Our target is a HicB-like antitoxin domain protein from Veillonellaceae. Its binding site combines a stretch of beta structure with neighboring helices that carry basic and aromatic side chains.

The target sequence, possibly one domain of the full protein, is: MQERGEMMTYFYPAIFKHDAEKKIFTAVFPDLPGCQAQGRSMDEAAKKARDAMAASLLEMEEKEISIPLPSDERLLQHRLRHAKVCVMLVDMNSYRAFRAYKVKHAESKSAEWAASARKSRKSSFLSRVFGLR

We start from a helical minibinder of 87 residues: SERERRRVQRTFRESLRRAERIFRRLERRLGPRARGGKREFRKLKKRIQKAIRIGSPEAFDDLFEALDEILSVLERMLQKYRELLRQ

The two are predicted to dock like this:
Amino acid sequence: MQERGEMMTYFYPAIFKHDAEKKIFTAVFPDLPGCQAQGRSMDEAAKKARDAMAASLLEMEEKEISIPLPSDERLLQHRLRHAKVCVMLVDMNSYRAFRAYKVKHAESKSAEWAASARKSRKSSFLSRVFGLR
Amino acid sequence: SERERRRVQRTFRESLRRAERIFRRLERRLGPRARGGKREFRKLKKRIQKAIRIGSPEAFDDLFEALDEILSVLERMLQKYRELLRQ
Repeated sequence: MQERGEMMTYFYPAIFKHDAEKKIFTAVFPDLPGCQAQGRSMDEAAKKARDAMAASLLEMEEKEISIPLPSDERLLQHRLRHAKVCVMLVDMNSYRAFRAYKVKHAESKSAEWAASARKSRKSSFLSRVFGLR
Repeated sequence: SERERRRVQRTFRESLRRAERIFRRLERRLGPRARGGKREFRKLKKRIQKAIRIGSPEAFDDLFEALDEILSVLERMLQKYRELLRQ
């Protein structure tokens, strides 16, 4: 239960699959449309999956989209013998606070740098906050 | 600003309390099997509490990283508990 006494902590199952040929682990959230991640190890994929989950939930909040109830991870694991089902956890209040802090910090540095160059590099908020390469 | 910094500190202190409640529930379920997770949780809790006390911009990066690691510890403990239920 996502909100069982922990209003700001969300639990969603992710389905992890390993593609041995490509040497990639993928994580997909059946309850969160378009929410997925990849990594070279189970640990990397799980970490990226938690980040993707947080971003997806924040987008739903901002767009006032109803947040879906999570599927039962035990039923999912029973049906998916060739995948591993793990529950991912996100604390949305700390995620929102950290994201707001990083935006302000990035804006301060960018203001000094942008005085010389540019404001057209608003590509992706996540790229700026999480430092994607 | 000082007010904004205090707000962030309070937010993460509350997040730590929530994580600790989840940890205590998992610890009860796992018993001795929680030993590794308990050690990791305690170290990360100290790290978060230190970062909160320092309150500098550099400490806030460490604060989020440590909380992220705590959530990973809880995820692993939760997975271990679920595996016990399947046996």

All structures and effects on binding here are computed predictions, not laboratory measurements. The binder meets the target through helices 1 and 3. Each design adds mutations to the best binder so far, the incumbent, which stays in place unless it is beaten.

We begin with p.Arg18Leu and p.Leu74Lys. In helix 1, Arg18 rests on target Met8 and forms a salt bridge with target Asp91; in helix 3, Leu74 lies against target Leu89. From what the model says, the pair likely diminishes binding greatly. No reliable pose emerges, so we can only suspect the lost salt bridge, the new charge beside a hydrophobic residue, or both.

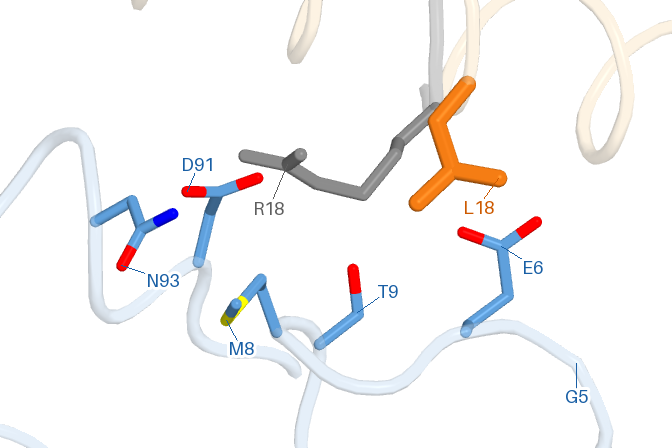
The p.Arg18Leu variant is laid onto the incumbent's pose near target Met8 and Asp91, with the old side chain gray, the new one orange and target residues blue. These views use one predicted model apiece and draw its polar contacts as dashes; the text counts only contacts that most of the models share.

Next come p.Thr11Asn and p.Leu71Phe. Thr11 touches target Asn93 and Ala97, while Leu71 leans on target Arg50. Binding-wise, the variant is predicted to be impaired. Asn11 keeps only the Ala97 contact, Phe71 shifts to target Leu89 and Asp91, and binder Ser72 loses its hydrogen bond to Arg50. A looser hold on that arginine may contribute.

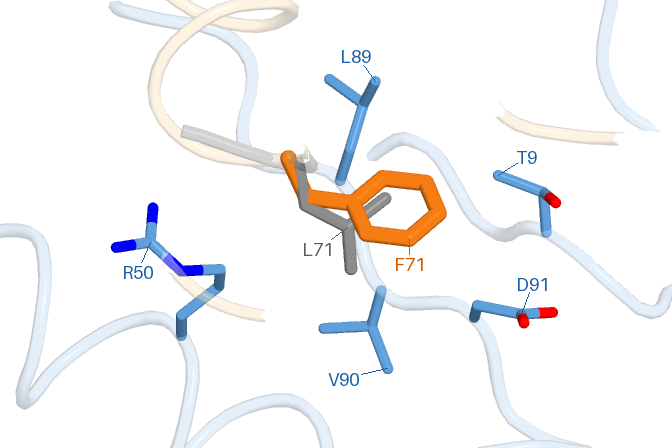
Here p.Leu71Phe appears with target Arg50, Leu89 and Asp91.

Consider p.Ile22Arg and p.Leu78Trp. Ile22 contacts target Thr9, and Leu78 sits against target Phe11 and Val87. With both in place, predicted binding falls. Arg22 still reaches Thr9, but Trp78 retains only Val87, suggesting that a bulky ring fits this hydrophobic patch less well than leucine.

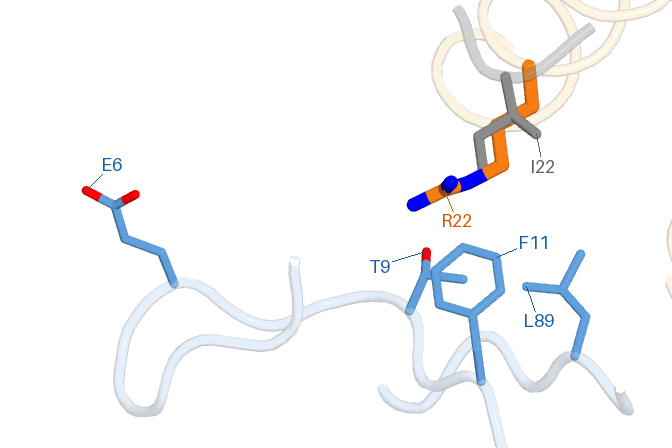
Target Thr9, Phe11 and Leu89 are drawn around p.Ile22Arg.

Now take p.Glu4Gln and p.Glu83Tyr. Glu4 forms a salt bridge with target Lys104, whereas Glu83 only grazes target Lys84. On a quick pass through the prediction, the pair seems to hurt binding. Gln4 merely brushes the target and Tyr83 finds no lasting partner. Removing negative charge near these lysines is a plausible cost.

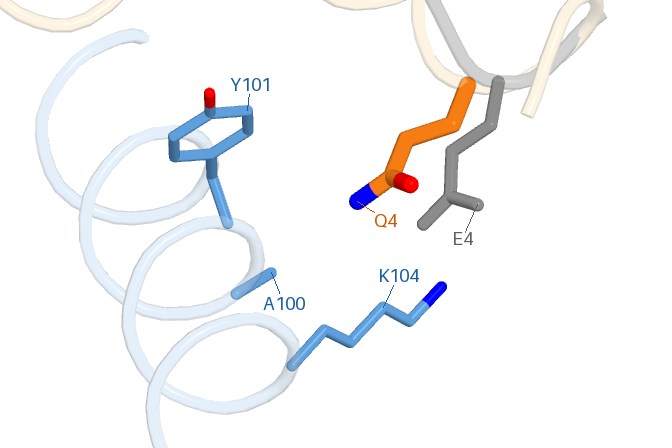
This view shows p.Glu4Gln with target Ala100, Tyr101 and Lys104.

The next design carries p.Asp68Arg and p.Glu75Tyr. Asp68 pairs with target Lys47 and Arg50, though it lies near the like-charged target Asp51. Glu75 also pairs with Arg50, rests on target Met88 and Leu89, and hydrogen-bonds to the Leu89 backbone. The model says these mutations likely diminish binding sharply. It cannot place the binder with confidence, perhaps because both acidic partners of Arg50 are gone.

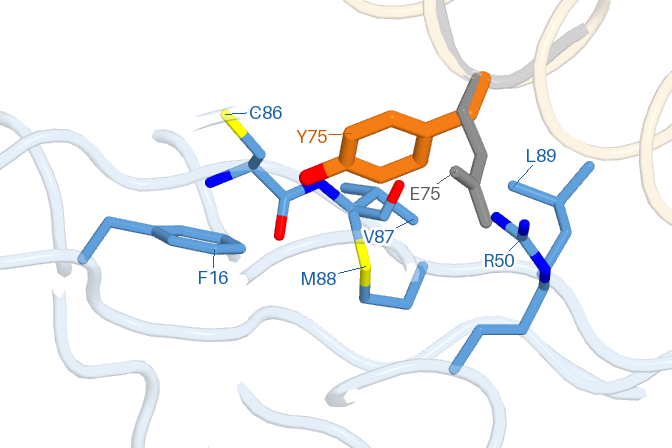
The p.Glu75Tyr variant is overlaid on the incumbent's pose beside target Arg50, Met88 and Leu89.

With p.Thr11Tyr and p.Ser72His, we change the threonine touching target Asn93 and Ala97 and the serine hydrogen-bonded to target Arg50. In modelled binding, this variant is severely impaired. Its placement is uncertain, so contacts offer no explanation, although rings replacing small side chains could crowd the interface.

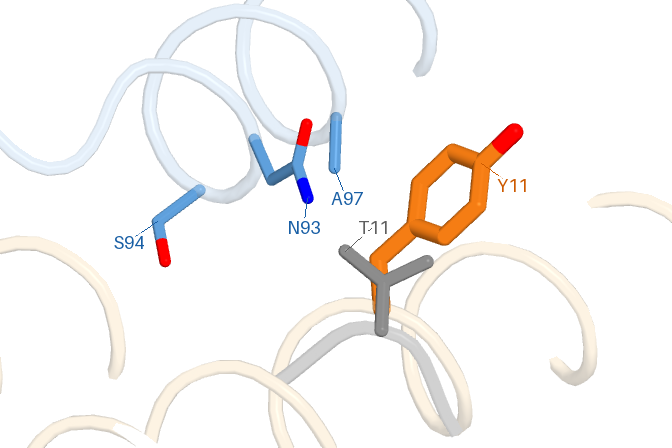
Target Asn93, Ser94 and Ala97 accompany p.Thr11Tyr.

Turn to p.Ser15Arg and p.Leu71Tyr. Ser15 hydrogen-bonds to target Asp91, and Leu71, as before, meets target Arg50. With these in place, expected binding falls steeply. Again there is no trustworthy pose; excess bulk at either position is one possibility.

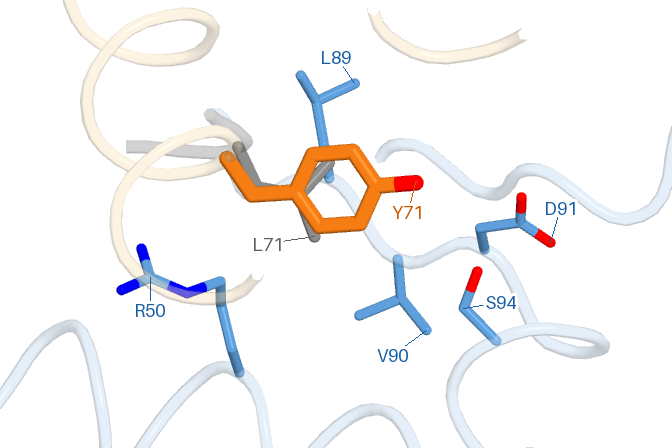
Here p.Leu71Tyr is shown near target Arg50, Leu89 and Asp91.

Next we have p.Phe64Met and p.Ser72Gly. Phe64 nestles against target Tyr95 and Phe98, and Ser72 has its hydrogen bond to target Arg50. At a glance, the pair seems binding-neutral in the model. Met64 keeps the Phe98 contact, Gly72 scarcely reaches Arg50, and binder Ser15 gains a hydrogen bond to target Ser94. Flexible, hydrophobic methionine may stand in for the ring, and the Ser72 bond looks dispensable here. The starting design remains the incumbent.

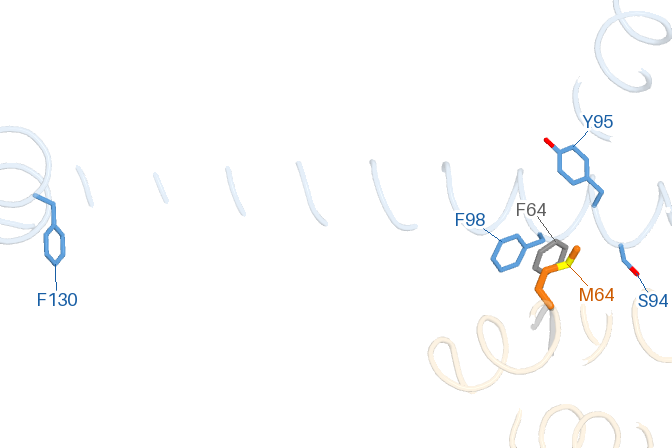
This close-up places p.Phe64Met among target Ser94, Tyr95 and Phe98.

The mutations p.Ser15Val and p.Phe64Gln replace the hydroxyl bonded to target Asp91 and the ring against target Tyr95 and Phe98. According to the model, they likely diminish binding by a wide margin. Val15 touches target Asp91 and Ser94 without hydrogen bonding. Gln64 keeps Phe98 and bonds to target Lys102, which loses its salt bridge to binder Asp61. Each position may have received an unsuitable polarity.

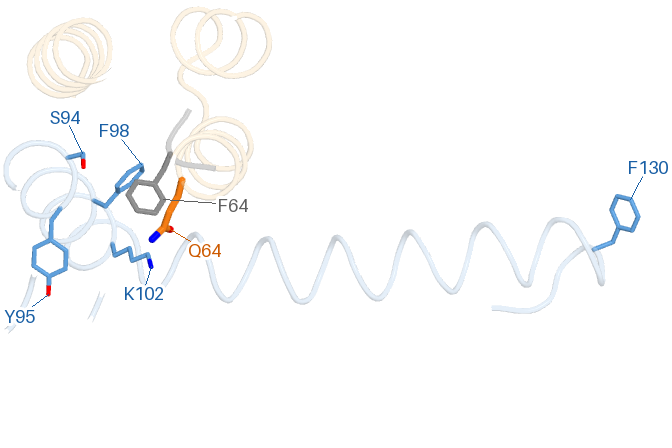
Target Tyr95, Phe98 and Lys102 frame p.Phe64Gln.

Now consider p.Asp68Phe and p.Ser72Gln. Asp68 bridges to target Lys47 and Arg50, and Ser72 bonds to the same arginine. As for binding, the variant is predicted to be heavily impaired. Both new side chains only skim the target. Since the Ser72 bond was given up earlier without net cost, the lost aspartate is the likelier cause.

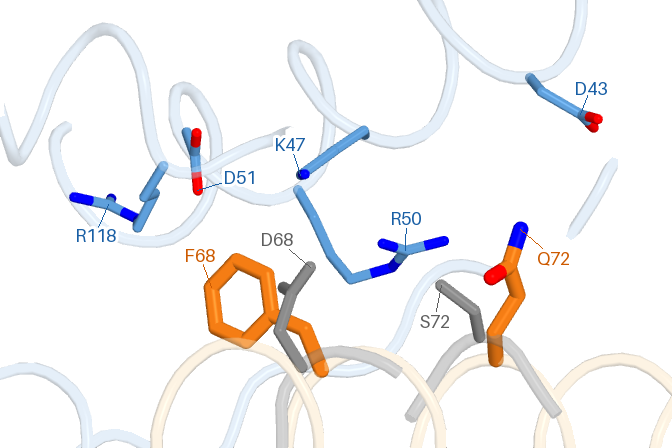
Both p.Asp68Phe and p.Ser72Gln appear with target Lys47, Arg50 and Asp51.

Another design joins p.Glu75Thr to p.Arg82Leu. Glu75 links target Arg50 with the Leu89 backbone, while Arg82 forms a salt bridge with target Glu73. With the pair in place, computed binding falls. Thr75 makes only glancing contacts, and Leu82 rests on target Glu73 and Val87 with no charge pairing. Threonine is probably too short to do the glutamate's work.

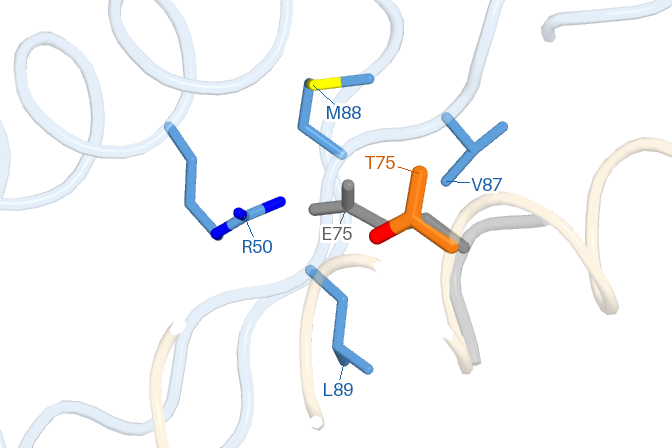
Here p.Glu75Thr is drawn with target Arg50, Val87, Met88 and Leu89.

Take p.Glu4Phe and p.Glu75His, which replace the glutamates paired with target Lys104 and Arg50, respectively. On a quick reading of the prediction, they seem to hurt binding badly. No dependable complex results, so blaming the missing carboxylates remains an inference.

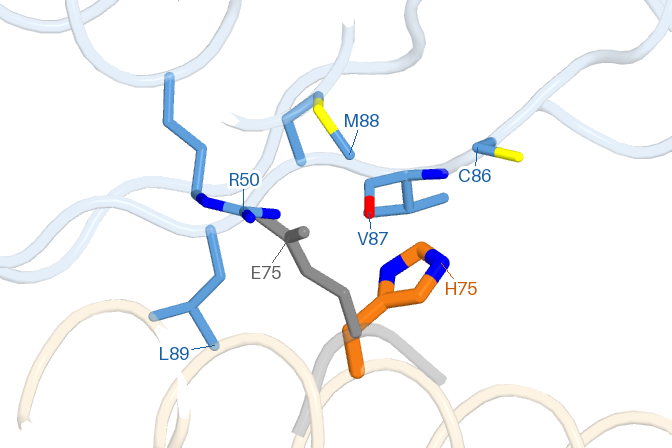
This view shows p.Glu75His beside target Arg50, Met88 and Leu89.

Next are p.Asp61Glu and p.Glu69Asp, both in helix 3. Asp61 pairs with target Lys102, and Glu69 has no stable partner. From what the model says, these mutations likely enhance binding. Glu61 preserves its salt bridge and Asp69 gains one to target Lys47, although binder Thr11 slips off target Ala97. The shorter acid may position its charge better, but neither mutation is tested alone. Both carry forward in the new incumbent.

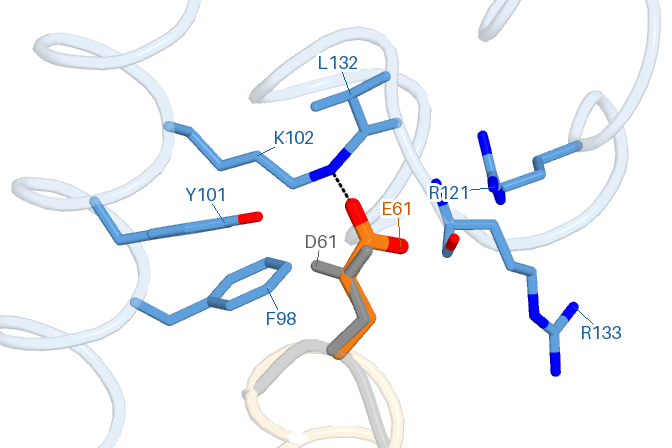
Target Phe98, Tyr101 and Lys102 are shown around p.Asp61Glu.

On that background come p.Phe60Asn and p.Phe64Leu. Phe60 lies against target Tyr101, and Phe64 against target Ser94, Tyr95 and Phe98. Binding-wise, the modelled variant is greatly impaired. Asn60 still meets Tyr101 and Leu64 touches Phe98 and Tyr101, but binder Glu61 loses its bridge to target Lys102. Giving up both rings probably leaves this aromatic surface less well covered.

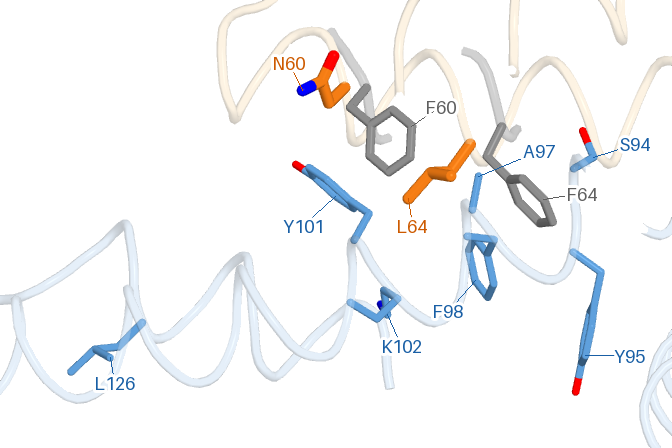
Here p.Phe60Asn and p.Phe64Leu appear with target Tyr95, Phe98 and Tyr101.

Now take p.Leu67Phe and p.Leu71Gln. Leu67 hardly reaches target Ser94, while Leu71 contacts target Arg50 and Leu89. With both in place, predicted binding rises. Phe67 settles against target Asp91 and Ser94, and Gln71 keeps the leucine's contacts while adding a hydrogen bond to the Asp91 backbone. Fuller packing and this bond may together outweigh losses elsewhere, including the salt bridge from binder Glu4 to target Lys104. This design becomes the incumbent.

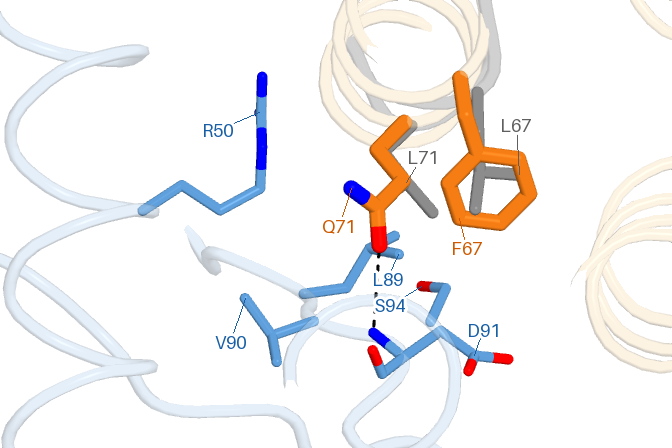
Target Arg50, Leu89, Asp91 and Ser94 surround p.Leu67Phe and p.Leu71Gln.

Consider p.Arg18Ala and p.Glu75Gln. Arg18 engages target Met8 and Asp91, and Glu75 engages target Arg50, Met88 and Leu89. A quick look at the model suggests that the pair hurts binding severely. Ala18 has no steady contact. Gln75 retains Met88, Leu89 and the backbone hydrogen bond but loses Arg50, which points to one or both missing salt bridges as the cost.

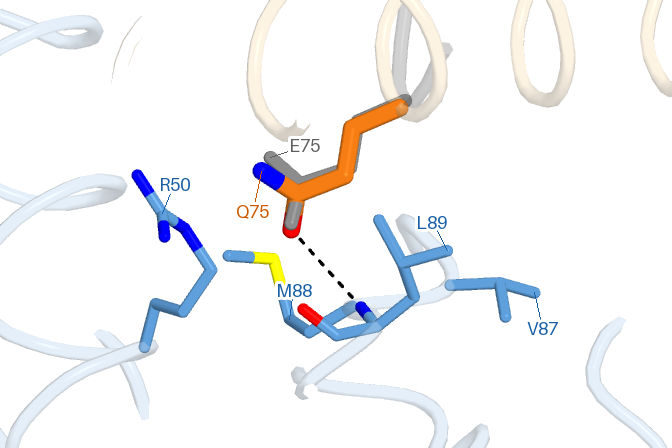
This close-up shows p.Glu75Gln with target Arg50, Met88 and Leu89.

Turn to p.Val8Met and p.Arg82Leu. Val8 grazes target Tyr101; Arg82 touches target Val87 and pairs with target Glu73. The model says these mutations likely leave binding about the same. Met8 now rests on Tyr101, Leu82 keeps both neighbors without the salt bridge, and binder Gln79 bonds to the backbone of target Val85. That bridge may be dispensable or compensated, which casts suspicion on p.Glu75Thr in the earlier pairing with p.Arg82Leu. The incumbent stays.

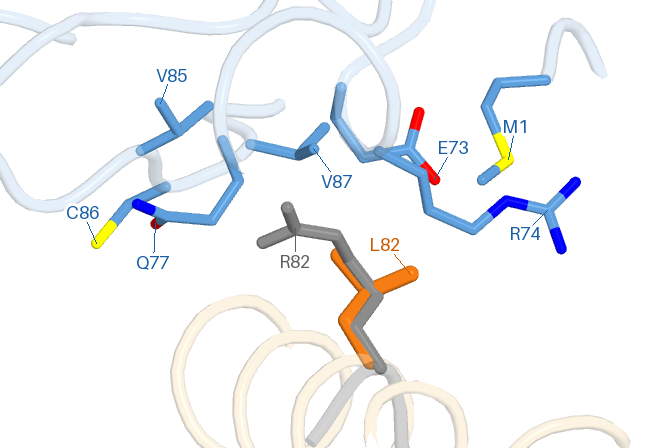
Here p.Arg82Leu is drawn with target Glu73, Val85 and Val87.

The best design overall carries p.Asp61Glu, p.Leu67Phe, p.Glu69Asp and p.Leu71Gln. It is predicted to bind far better than the start, with a confidently modelled interface.

Its sequence is: SERERRRVQRTFRESLRRAERIFRRLERRLGPRARGGKREFRKLKKRIQKAIRIGSPEAFEDLFEAFDDIQSVLERMLQKYRELLRQ

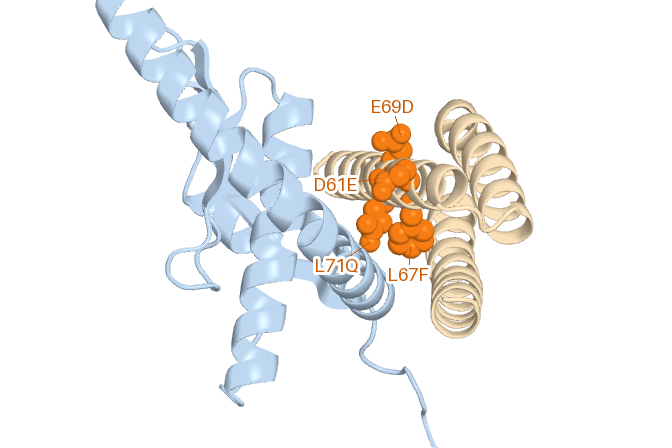
The whole final complex shows the target in pale blue and the binder in pale orange, with side chains that differ from the start as orange spheres.

What, then, does this target want? The predictions favor acids on binder helix 3: Asp68 and Glu75 for target Arg50, Asp69 for target Lys47, and an acid at 61 for target Lys102. Along the target strand, they favor binder Gln71 and Glu75 bonding to the backbone, with leucines at 74 and 78 covering hydrophobic side chains. They also favor binder phenylalanines at 60, 64 and 67 along the target surface from Asp91 to Tyr101, though methionine seems tolerable at 64. On helix 1, small Ser15 and positive Arg18 suit target Asp91.

Binder positions 8, 72 and 82 appear to allow some change. The predictions disfavor removing the acids at 68 and 75, enlarging 11 and 15, placing rings at 71, or making 60, 64 and 74 polar. Because the mutations come in pairs, each of these single-position preferences remains an inference.